# Side chains at a minibinder interface

The target was a fibrinogen C-terminal domain-containing protein from Nematostella vectensis.

Target sequence: MQVYCQIDKSIPKGWLVFQRRLDGSVDFKRDWATYKTGFGNLSGEFWMGLEKIHQLSYQEPLELRVELEDWDGNMRYAEYSGFYVDTEAANYRLRFFGYSAGDAGDSLKAHNGIAFATIDRDDSAKCANTFKSGWWFTRCHFANLNGLYNVGGTCARLEGINWDTWRGLKYSHKKARMMMVPTG

Starting minibinder: QVEELELSFKDILDMMRFVRKEKNPEEAEKFQKAFNKFVTADGNGVSKISPEDAEILKKLLKKVKEKKKQ

Co-folded model of the target and the binder:
């Protein structure tokens, strides 16, 4: 008999999830227009849309929370203060004041201030096309939660759902989600 | 059946803050699910949701606005 001890998948009270990965059912290799407006299934994998994330984050300071689950059932998280996403004219740059809490380590540090890129609006290093995703690529990444879904955890370097400070860049996580809440 | 409901981004943030402080876990979960559906539903500033979800969000918005007047 196999009994899963179901880890509570409820969202922390008041947090708004804007990205989720869990089974590879949704294709994250999408163009700029699609990353701008959003895609996927609210009951499964999805991306809320950069414009909504920008508009919400522009109203007041937000906290960002990243939650990860590995293939062994371990969960870790990272939180960032002062999270926002810039306007489309500024390429939806990722911004935050700093890493504020968590046990997953800070894999977004090098991504602070970095423009979003997609397969049709890529950087000079062609990271979005190489890693088949939209993300804040920095030649290319230490974290990519929109990366290719790899069952069983092992992936070629940078070719997965990566969070370097926990399982490294040759490991693709089983689950990931990104969420935000007002600081106050 | 669907209903159209219009909320500002500020209303959504005020709702998030209110739900964070809600002490009844069943009410918090009900509000949480309803506004997640609303925010992720595609629309031009207006989301189409079930009448049940719309009623939940209207109740939440009323509570949020009443608290702000204090």
């Amino acid at each position: 008999m196999q009994v899963y001890c179901q880890i509570d998948k409820s969202i922390p009270k008041g947090w708004l999830v804007f990205q989720r990965r869990l089974d590879g059912s949704v294709d994250f290799k999408r163009d700029w227009a699609t990353y701008k407006t959003g895609f996927g299934n609210l009951s499964g994998e999805f991306w809320m849309g950069l414009e909504k994330i920008h508009q919400l984050s522009y109203q007041e300071p937000l906290e960002l929370r990243v939650e990860l689950e590995d293939w062994d059932g371990n969960m870790r998280y990272a939180e960032y203060s002062g999270f926002y996403v810039d306007t489309e004219a500024a390429n939806y740059r990722l911004r935050f004041f700093g890493y504020s809490a968590g046990d997953a380590g800070d894999s977004l540090k090098a991504h602070n201030g970095i423009a979003f890129a997609t397969i049709d609006r890529d950087d000079s290093a062609k990271c979005a096309n190489t890693f088949k995703s939209g993300w804040w690529f920095t030649r290319c990444h230490f974290a990519n939660l929109n990366g290719l879904y790899n069952v069983g955890g092992t992936c070629a370097r940078l070719e997965g759902i990566n969070w370097d400070t926990w399982r490294g860049l040759k490991y693709s996580h089983k689950k990931a989600r990104m969420m935000m809440v007002p600081t106050g | 059946q669907v209903e159209e409901l219009e909320l500002s981004f500020k209303d959504i943030l005020d709702m998030m803050r209110f739900v964070r402080k809600e002490k009844n876990p069943e009410e918090a979960e009900k509000f949480q699910k309803a506004f997640n559906k609303f925010v992720t539903a595609d629309g031009n500033g207006v989301s189409k949701i079930s009448p049940e979800d719309a009623e939940i969000l209207k109740k939440l918005l009323k509570k949020v606005k009443e608290k702000k007047k204090q």

All structures and binding effects here were predicted, and experiments might show something different.

## Around the target's K13 loop and C-terminal end

Trial 1 made the mutation E22F in a binder loop, where E22 formed a backbone hydrogen bond to target K13. Predicted affinity was lower. F22 kept that bond but added nothing, and binder F35 lost contact with target G14. A glutamate may suit the neighborhood of a lysine better than an aromatic ring does.

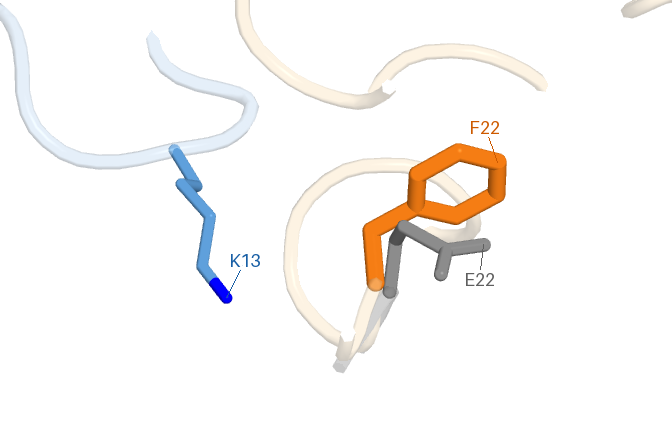
E22F beside target K13, with the old side chain gray, the new one orange and target residues blue. In every panel, a dashed line is a polar contact in that particular model; the discussion ignores those that don't recur across predictions.

Trial 2 combined F9S and R20D in the binder's first helix. F9 lay against target Q55, L56 and Q59, while R20 touched target V181 and hydrogen-bonded to the backbone of P182. The modelled interaction became much weaker. No reliable bound arrangement emerged, so new contacts could not be read. Losing either large side chain could have been responsible.

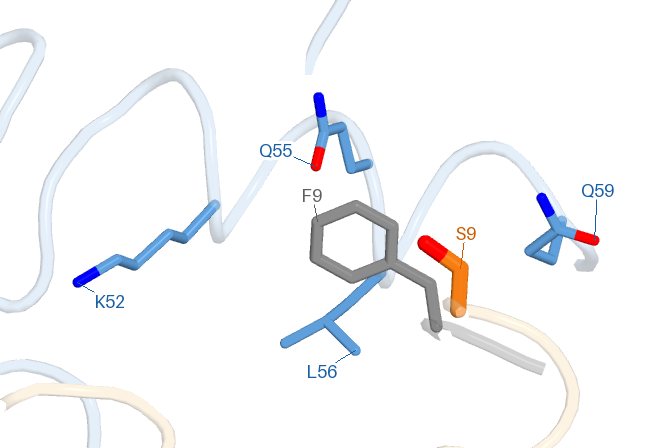
F9S with target K52, Q55, L56 and Q59.

Trial 3 paired V19P with F35L. Both original residues touched target G14, and F35, in the second helix, also met target L16. The pair was computed to be unfavorable. P19 only grazed target K13, L35 had no stable contact, and binder E22 lost its hydrogen bond. Proline may have distorted the helix, while leucine probably lacked the ring's reach.

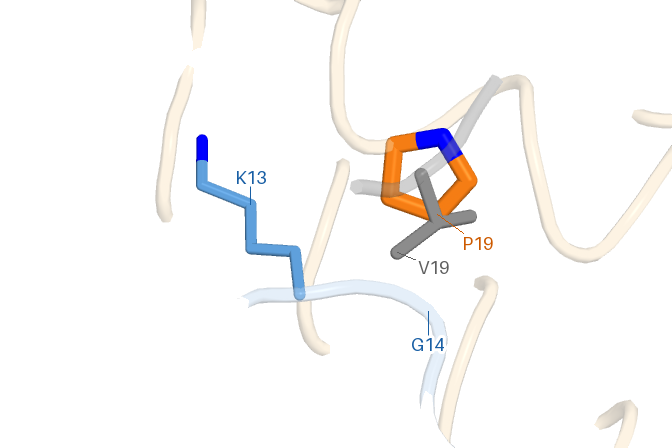
V19P near target K13 and G14.

Trial 4 introduced R20H and A28E, replacing the arginine at target V181 and P182 and a second-helix alanine resting on target K13. Predicted affinity was far lower, and the binder could not be placed with confidence. Histidine may have been too short to replace arginine, or glutamate too large for the alanine's space.

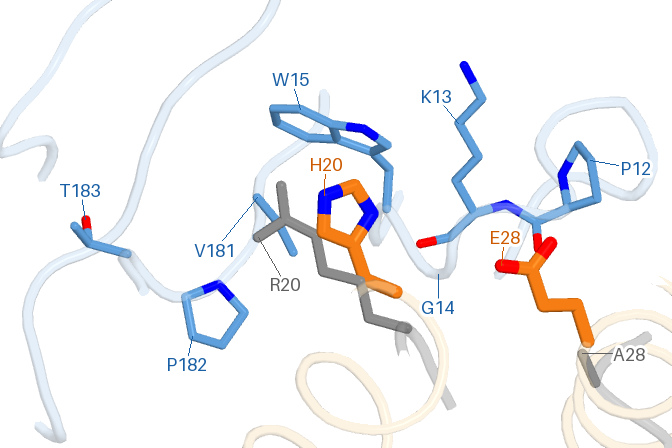
R20H and A28E with target P12 to W15 and V181 to T183.

## Along the binder's two contacting helices

Trial 5 tested L13Q with F35L. Binder L13 sat among target L56, Q59, E60 and P182, and F35 covered target G14 and L16. The modelled interaction got weaker. Q13 hydrogen-bonded to the backbone of target L56 and still touched Q59 and P182, but L35 scarcely reached target L16. The new bond apparently did not repay the loss of nonpolar packing.

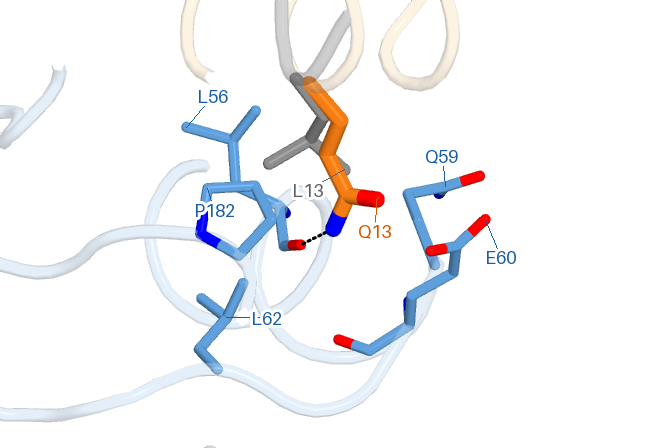
L13Q among target L56, Q59, E60, L62 and P182.

Trial 6 placed V19Y and K21P at the end of the first helix, where V19 touched target G14 and K21 brushed target G184. Predicted affinity came out lower. The binder shifted, bringing P21 against target K13, leaving Y19 without a steady partner and separating binder I12 from target L56. Either the bulky ring or proline's backbone constraint could have caused the move.

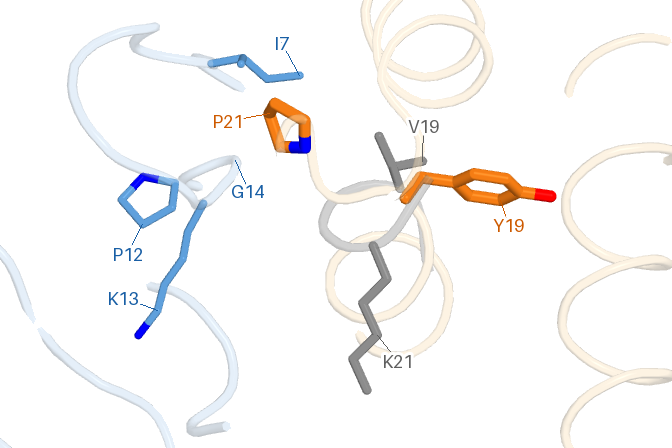
K21P and V19Y near target I7, P12, K13 and G14, with the old binder overlaid on the new pose.

Trial 7 made R20Y alone, at the arginine that contacted target V181 and bonded to P182. This was computed to be unfavorable. Y20 still leaned on target V181, but the hydrogen bond disappeared, as did binder F35's contact with target G14. Arginine's long, hydrogen-donating side chain probably mattered, consistent with the earlier pairs containing aspartate or histidine here.

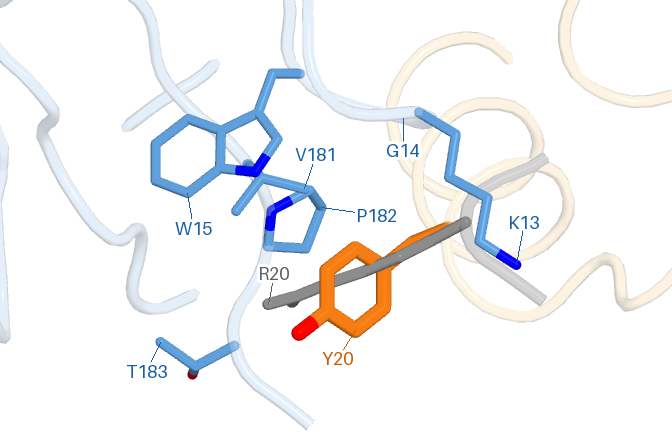
R20Y with target K13 to W15 and V181 to T183.

Trial 8 made N36Q in the second helix, where N36 only skimmed target I11, W15, L16 and V17. Predicted affinity was higher, and this design replaced the starting one as the current lead. Q36 hydrogen-bonded to the backbone of target V17 and nestled against V17 and L42. One extra methylene probably brought the same amide within reach. Elsewhere, binder K10 gained a salt bridge with target E60, and binder R20 a hydrogen bond to the backbone of target G184.

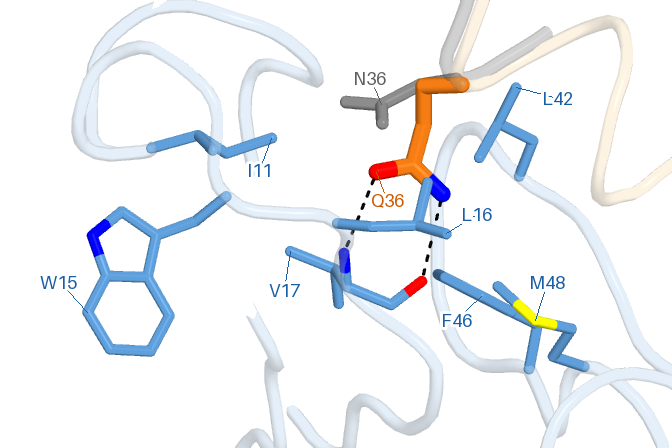
N36Q with target I11, W15, L16, V17, L42, F46 and M48.

## The first helix and the surface around target E60 and P182

Trial 9 combined K10H and V19Y, changing the lysine paired with target E60 and the valine on target G14. The modelled interaction was much weaker than the current lead's. H10 lost the salt bridge and barely reached target Q59. Y19 stayed on target G14, but binder F35 lost both G14 and L16 of the target. Mostly neutral histidine is a poor substitute for lysine's charge, and tyrosine may have crowded F35 away.

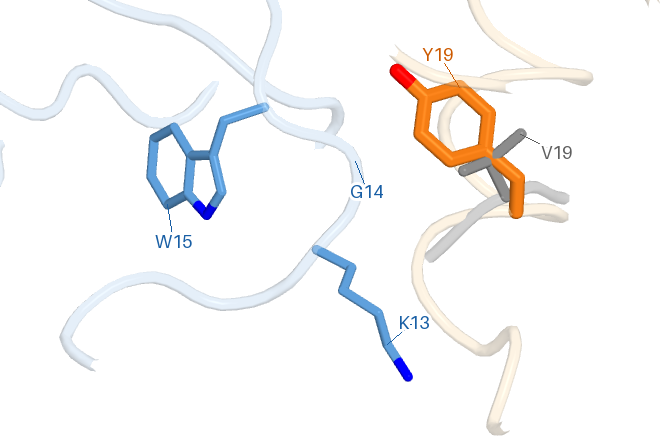
V19Y beside target K13, G14 and W15.

Trial 10 joined L13F, at the leucine among target L56, Q59, E60 and P182, with D42N, at a loop residue just touching target K52. Predicted affinity was essentially unchanged, so the current lead stayed. F13 additionally reached target L62, while N42 made only glancing contacts. Binder K10 lost its salt bridge, and binder I12 its contact with target L56. Gains and losses may have cancelled.

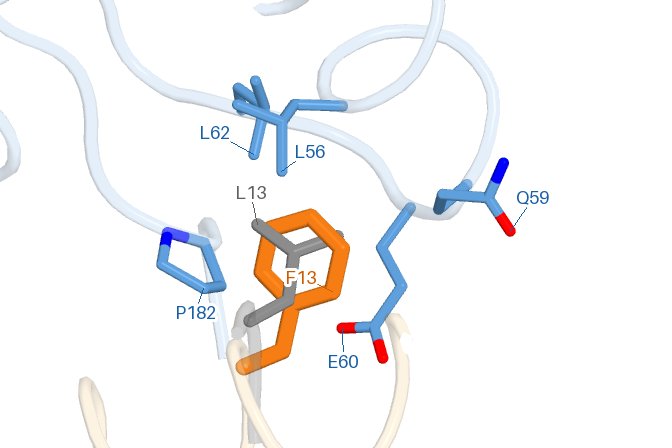
L13F among target L56, Q59, E60, L62 and P182.

Trial 11 made M16K and A28S. Binder M16 rested on target L16 and P182, and A28 on target K13. The pair was computed to be strongly unfavorable, with no trustworthy pose to inspect. Putting a charge against a nonpolar patch was a plausible cause, although the serine's share could not be separated.

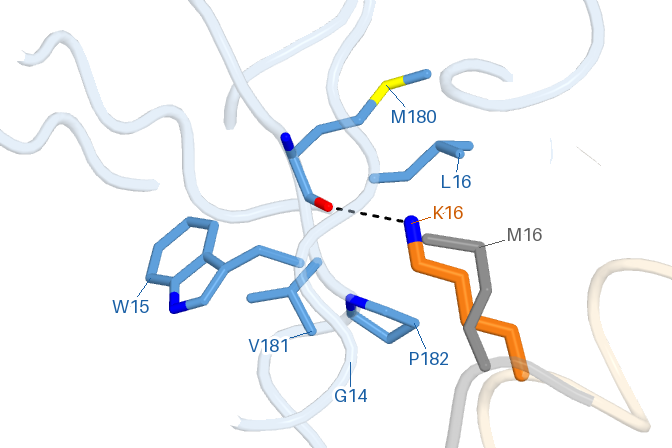
M16K with target G14 to L16 and M180 to P182.

Trial 12 introduced R17Y and K23E. R17 formed a salt bridge with target E60 and touched P182, while binder loop residue K23 grazed target K13. The modelled interaction weakened. Y17 touched only target G184, E23 remained peripheral, and binder L13 lost contact with target P182. Removing the charge pair was a likely contributor.

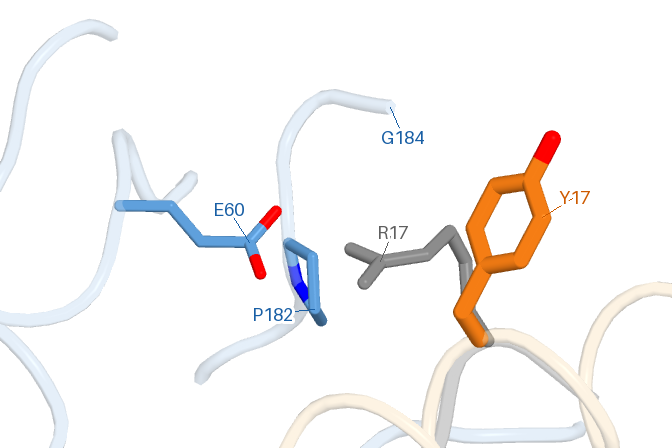
R17Y near target E60, P182 and G184.

Trial 13 tested L13M alone, again at the leucine contacting target L56, Q59, E60 and P182. Predicted affinity was lower. M13 kept those neighbors and added target L62, but binder K10 lost its salt bridge and R20 its bond to target G184. The contacts did not fully explain the result, though as with phenylalanine, reaching farther brought no evident benefit.

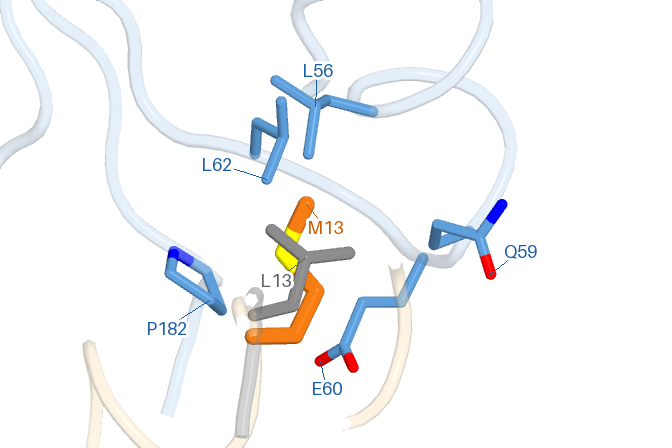
L13M among target L56, Q59, E60, L62 and P182.

## The flanks at target L42, K52 and G184

Trial 14 paired K10R with T40F. K10 was salt-bridged to target E60, and T40, in the second helix, touched target L42 and F46. The modelled interaction got stronger, and both mutations entered the current lead. R10 kept the salt bridge and added a hydrogen bond to the backbone of target Q59, while F40 spread across target G40, N41, L42 and F46. Either gain, or both, may have outweighed losses elsewhere, including binder R20's bond to target G184.

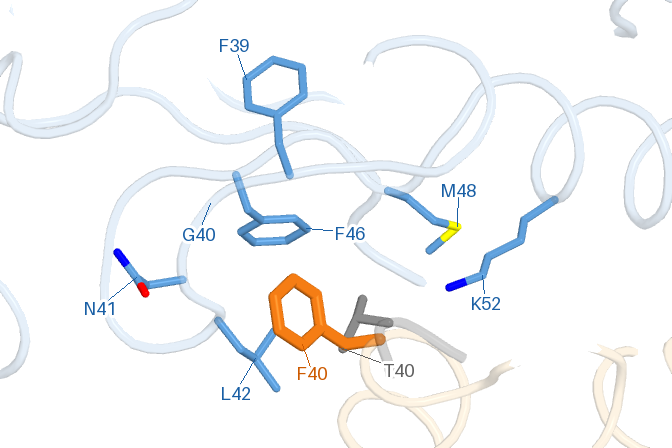
T40F with target F39 to L42, F46, M48 and K52.

Trial 15 made K21H and D42S. K21 lightly touched target G184, and D42 by now formed a backbone hydrogen bond to target K52. The pair was computed to be favorable and was kept. H21 hydrogen-bonded to the backbone of target G184, while S42 preserved the bond to target K52, which needs no particular side chain. The histidine's bond was a plausible reason, but neither mutation was tested alone.

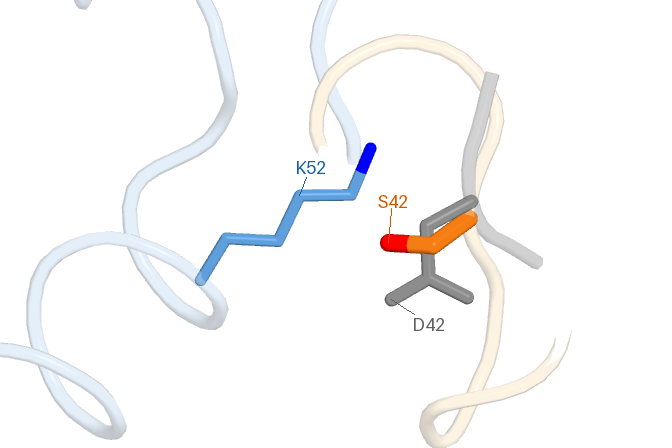
D42S beside target K52.

## The whole interface

The best design came from trial 15 and carried K10R, K21H, N36Q, T40F and D42S. Its predicted affinity was far higher than the starting design's, and its interface was modelled with confidence.

Final minibinder: QVEELELSFRDILDMMRFVRHEKNPEEAEKFQKAFQKFVFASGNGVSKISPEDAEILKKLLKKVKEKKKQ

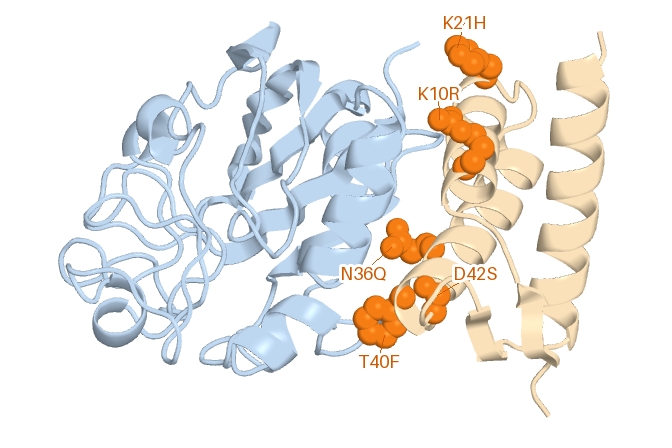
The final complex, with the target pale blue, the binder pale orange and the side chains that differ from the start as orange spheres.

The predictions favored a nonpolar center, with binder F9, I12 and L13 around target L56, and binder M16, F35 and V39 on target L16. Beside it, they favored positive residues at binder positions 10 and 17 facing target E60, and side chains able to hydrogen-bond to the target's backbone: binder R20, H21, Q32 and Q36. Glutamine at 36 was the only gain isolated by a single mutation. Arginine at 10 with an aromatic ring at 40, and histidine at 21 with serine at 42, were supported as pairs.

The predictions argued against replacing binder R20, and against methionine at 13 or phenylalanine at 22. On the weaker evidence of paired mutations, they also discouraged shrinking F9 or F35, putting polar or charged groups at 13 or 16, removing the positive charge at 10 or 17, enlarging V19 or A28, and placing proline near the end of the first helix.